Substitutions in a minibinder against a DUF1491 family protein

The target was a DUF1491 family protein: MAALRSDLWCSAFVRRHNDLGNMCVVSRRGDPIAGQVFIEVDHLDGTVSLFTPAPMAGREGNEAALVFQRRFRRVEPAKVLERIQQEIKFDPDLWVLSLDLRGEDPGIELGAASKI

The starting minibinder was: MRELRTLSGRRVRYDPEARTLSFELDGETVTVPVEVLDERSFPFPEPGVRLISLELRLPDGREFVYRLLEREAAQ

All structures and effects on binding described here came from computational prediction, not from laboratory measurement.

The first design introduced V65Q into strand 7 of the binder, where valine hydrogen-bonded through its backbone to target Q36. With this substitution, the starting sequence was predicted to be outperformed as a binder. Glutamine kept that bond and added one to the backbone of target P53, probably because its long side chain ends in an amide, which valine lacks. This design became the parent, the best sequence so far and the basis for further substitutions.

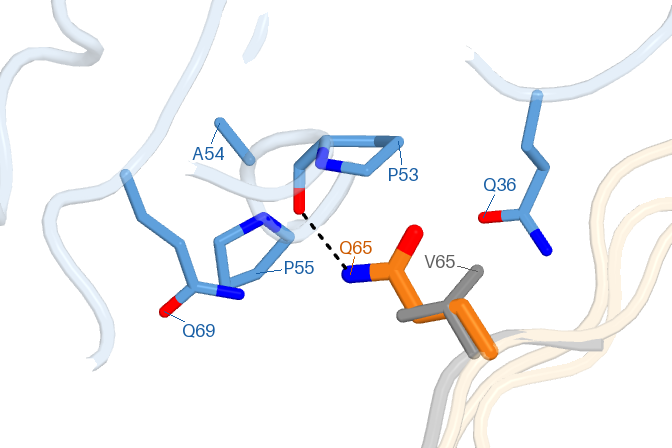
V65Q near target Q36, P53 and A54, with the old side chain in gray, the new one in orange and target residues in blue. Dashes in these pictures mark polar contacts in a single prediction; a bond that most other predictions lack is treated as absent in the text.

R10M replaced a strand 2 arginine that hydrogen-bonded to the backbone of target K89 and F90 and rested against P92. For this variant, expected binding was far weaker than the parent's. No reliable bound arrangement emerged. Methionine cannot donate side-chain hydrogen bonds, so the substitution may have removed an anchor to the target's backbone.

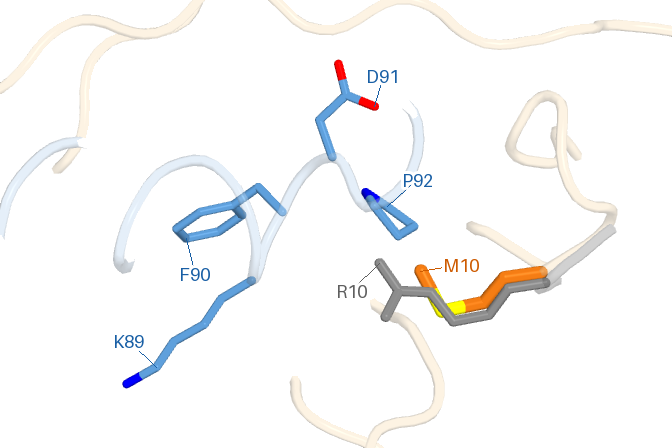
R10M beside target K89, F90 and P92.

L7P changed a loop leucine that touched target D31, A34 and D93 and made a backbone hydrogen bond to D93. Here the substitution sharply lowered predicted binding. Proline still reached D31 and A34 but lost D93, and binder T6, R10 and F64 also lost contacts. Proline has no backbone NH and restricts the chain's shape, which likely explained both the missing bond and the wider disturbance.

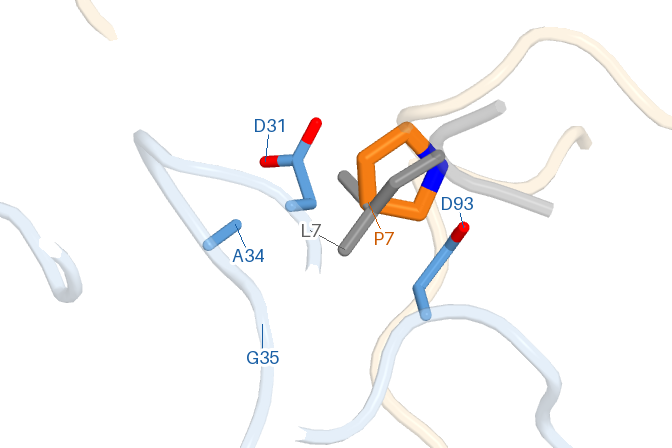
L7P with target D31, A34 and D93.

T6I altered the neighboring threonine in strand 1, which lay against target P92. If this substitution were adopted, the model indicated, the parent would remain much the better binder. Isoleucine found no stable contact and the binder shifted: its L7 left target D31, A34 and D93, its R10 moved against D31 and D93, and its R11 approached the like-charged target R28. Threonine's small size or its hydroxyl may have helped keep this region seated.

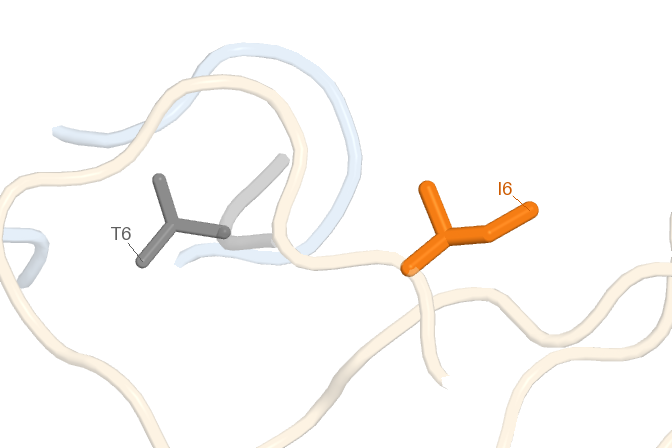
T6I, with the old binder overlaid on the new pose.

Q65S exchanged the binder glutamine that hydrogen-bonded to target Q36 and the backbone of P53. The variant was expected to bind more weakly than the parent. Serine retained only the backbone bond to Q36, as valine had. Polarity alone therefore seemed insufficient, and the side chain probably also needed length to reach the target's backbone.

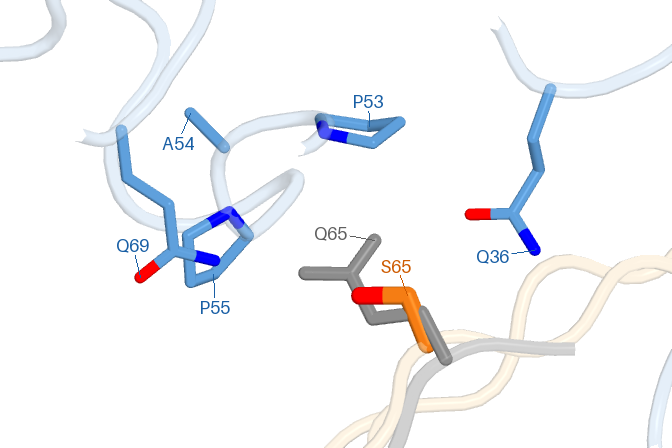
Q65S near target Q36, P53 and A54.

R40M replaced a strand 5 arginine that leaned on target M56 and hydrogen-bonded to its backbone. This substitution reduced computed binding. Methionine preserved the contact but not the bond, and binder S53 lost touch with M56. As at position 10, a long nonpolar side chain was apparently a poor stand-in for a hydrogen bond donor.

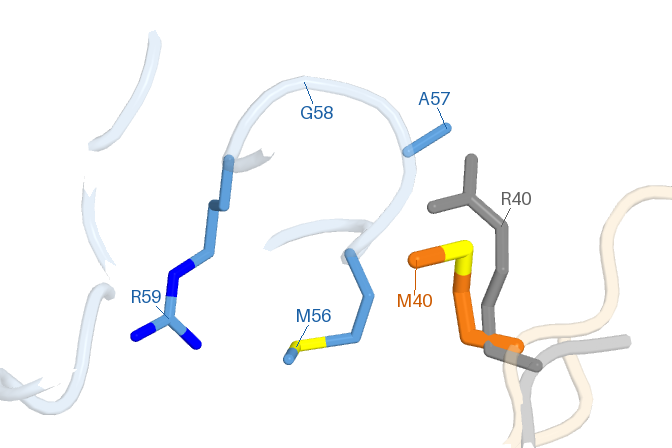
R40M alongside target M56, A57 and R59.

L7Y returned to the loop leucine that sat against target D31, A34 and D93. With tyrosine there, the parent was predicted to be the better binder by a wide margin. The variant could not be placed on the target with confidence. Tyrosine retains a backbone NH, so the likelier difficulty was fitting a large ring into a space suited to leucine.

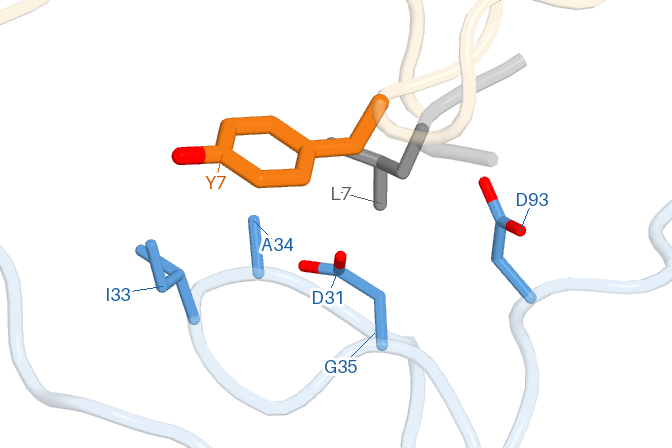
L7Y among target D31, I33, A34 and D93.

L51V shortened a strand 6 leucine in contact with target A34. For this design, modelled binding was weaker than the parent's. Valine only grazed A34, and binder S53 lost its contact with target M56. Because alanine projects so little, its partner on the binder probably had to supply the reach.

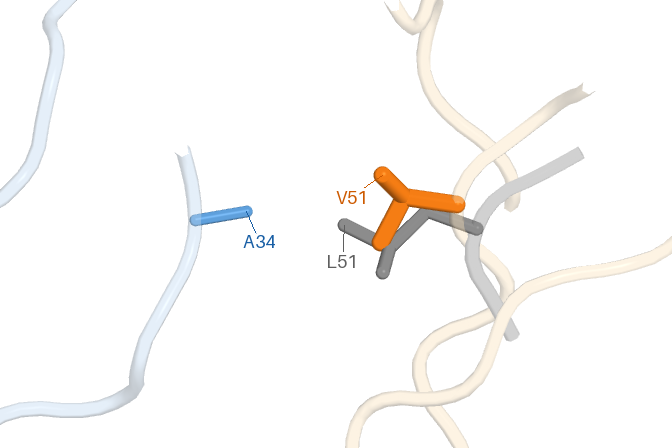
L51V next to target A34.

E63R reversed the charge of a binder glutamate in strand 7 whose backbone hydrogen-bonded to target R83. Here predicted binding fell. The backbone bond survived, although binder F64 lost contact with R83. A plausible cause was electrostatic, since a positive side chain should be less welcome than a negative one near target R71 and R83.

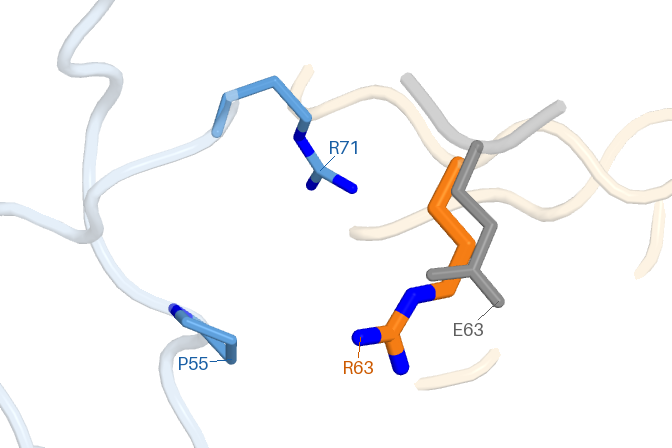
Binder substitution E63R with target P55 and R71.

T6Q put a longer polar side chain in place of the threonine against target P92. Were this change made, the parent would be by far the better binder, according to the prediction. No dependable pose was found, leaving no new contacts to interpret. The result suggested that being polar was not enough to replace threonine.

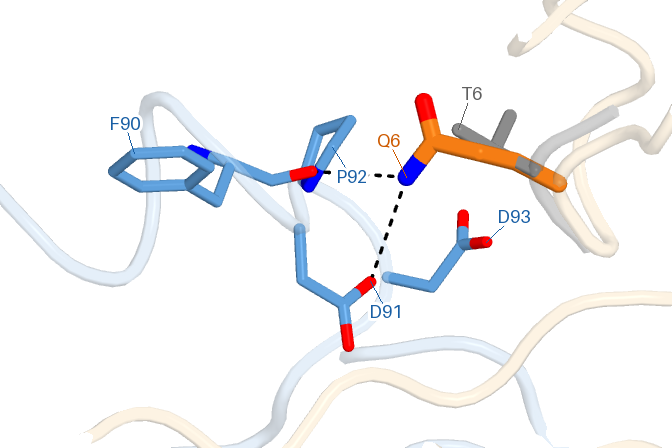
T6Q near target D91, P92 and D93.

F64W enlarged a strand 7 phenylalanine nestled against R83, Q86, E87 and F90 on a target helix. Binding of this variant was expected to be far weaker than the parent's. Tryptophan touched only F90, and binder L58 lost its own contact with that residue. The larger ring probably could not lie along the helix as phenylalanine had.

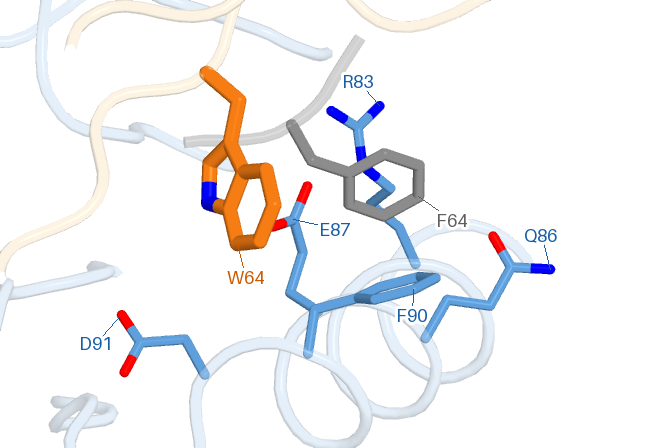
F64W with target R83, Q86, E87 and F90.

T6L again replaced the binder threonine beside target P92. The substitution greatly lowered computed binding. Leucine still touched P92, while binder L7 lost its packing against target D93, a modest change that did not fully explain so large a drop. Isoleucine, glutamine and leucine are all bigger than threonine and all lack its hydroxyl, so either feature could have mattered.

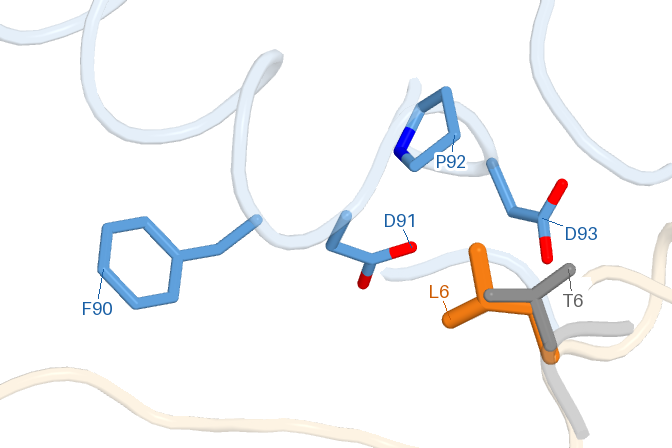
T6L beside target D91, P92 and D93.

L56I changed a strand 6 leucine that had no persistent contact with the target. With isoleucine in place, the parent was predicted to be roughly matched. The new side chain reached target F90, while binder S53 lost contact with target M56. The gain and loss may have offset each other, or both may have mattered little. The substitution was not carried forward.

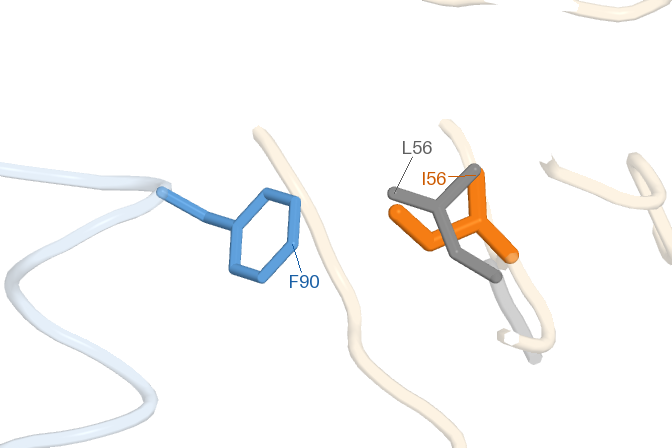
L56I near target F90.

F23W enlarged a strand 3 phenylalanine that met target F90. For this variant, binding was expected to fall below the parent's. Tryptophan also met F90, so the contacts did not explain the difference. One possibility was that the extra bulk fitted poorly among the binder side chains gathered around that ring.

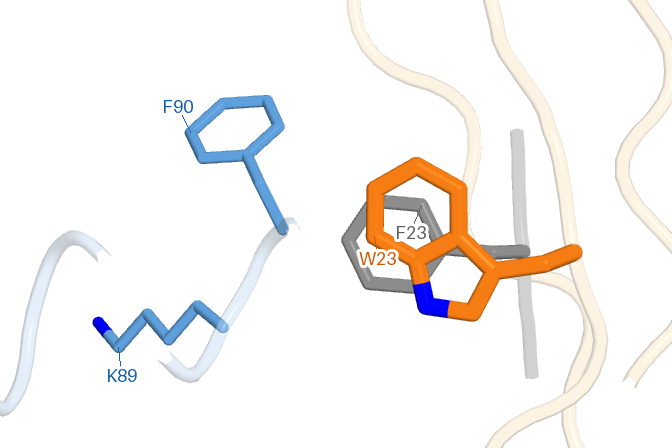
F23W alongside target K89 and F90.

R62M replaced a strand 7 arginine that rested on target Q86. Here the substitution raised predicted binding by a large margin. Methionine lay against target R83, Q86 and E87, and binder Q65 gained a hydrogen bond to the backbone of target A54, although binder F64 gave up its contact with R83. A flexible, neutral side chain probably suited the carbon-rich stems of these helix residues while removing a positive charge near R83. This design, carrying V65Q/R62M, became the parent.

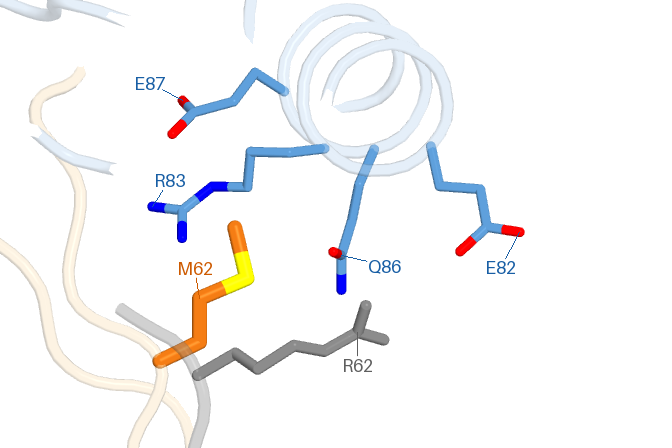
R62M with target R83, Q86 and E87.

E55I exchanged a strand 6 glutamate that touched target P55. If it were adopted, the new parent was predicted to remain the better binder. Isoleucine kept the P55 contact, and binder F42 gained one with target M56. However, binder D38 lost contact with M56, and binder R10 and R40 lost their hydrogen bonds to the backbone of target K89 and M56, respectively. These indirect losses likely outweighed the added nonpolar contact.

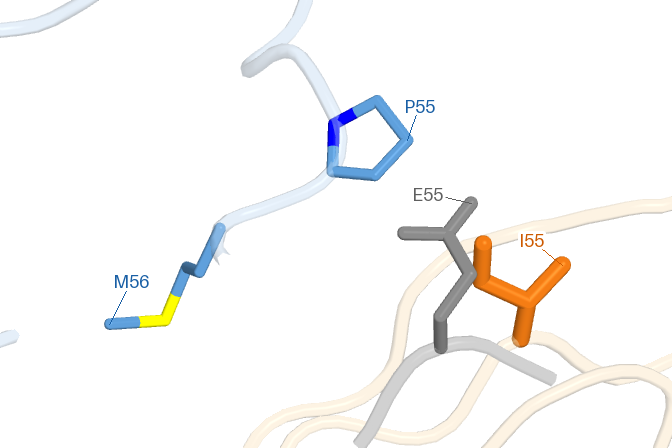
Binder substitution E55I beside target P55 and M56.

F44Y added a hydroxyl to a loop phenylalanine lying against target I33. Expected binding for this variant was on par with the parent's. Tyrosine made the same contact, suggesting that the shared ring did the work and the hydroxyl contributed little. The parent was retained.

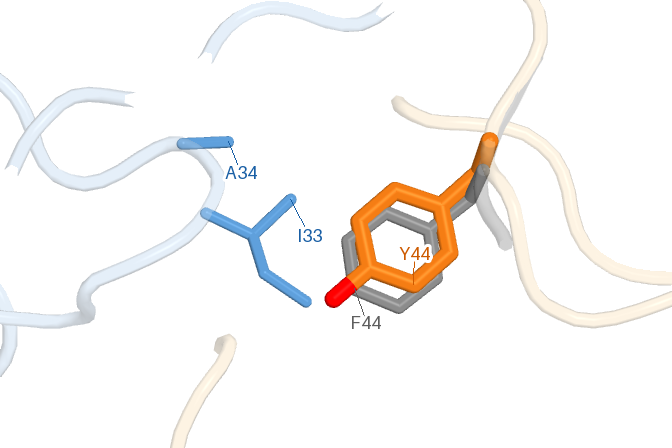
F44Y next to target I33 and A34.

The best design overall was V65Q/R62M, which was predicted to bind far better than the starting minibinder and had a confidently modelled interface. Its sequence was: MRELRTLSGRRVRYDPEARTLSFELDGETVTVPVEVLDERSFPFPEPGVRLISLELRLPDGMEFQYRLLEREAAQ

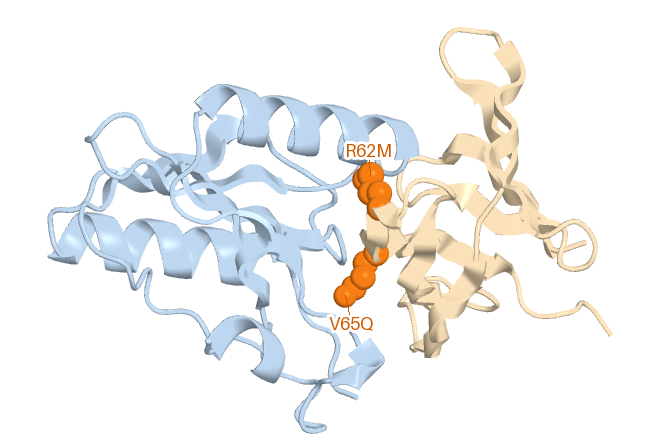
The final complex, with the target in pale blue, the binder in pale orange and the side chains changed by V65Q/R62M as orange spheres.

Taken together, the predictions favored a binder whose strand 7 combined backbone hydrogen bonds to target Q36, R71 and R83 with well-fitted side chains. These were a neutral, flexible methionine at position 62 and phenylalanine at 64 against the target helix, glutamate over arginine at 63, and a glutamine at 65 long enough to reach the target's backbone. Binder F23, V32, L58, F64 and Y66 formed a largely nonpolar surface around target F90. Near target P92 and D93, the predictions favored the small threonine at binder position 6 and leucine, with its backbone NH available, at 7. They also favored arginines at 10 and 40 as donors to the target's backbone, leucine at 51 to reach target A34, and glutamate over isoleucine at 55.

Either phenylalanine or tyrosine served at binder position 44, and either leucine or isoleucine at 56. The changes to avoid, on these predictions, were larger residues at 6, proline or tyrosine at 7, tryptophan at 23 or 64, shorter side chains at 51 or 65, and positive charge at 62 or 63. Exchanging arginine for methionine improved predicted binding where the arginine had only rested against the target, and weakened it where the arginine had hydrogen-bonded to the target's backbone.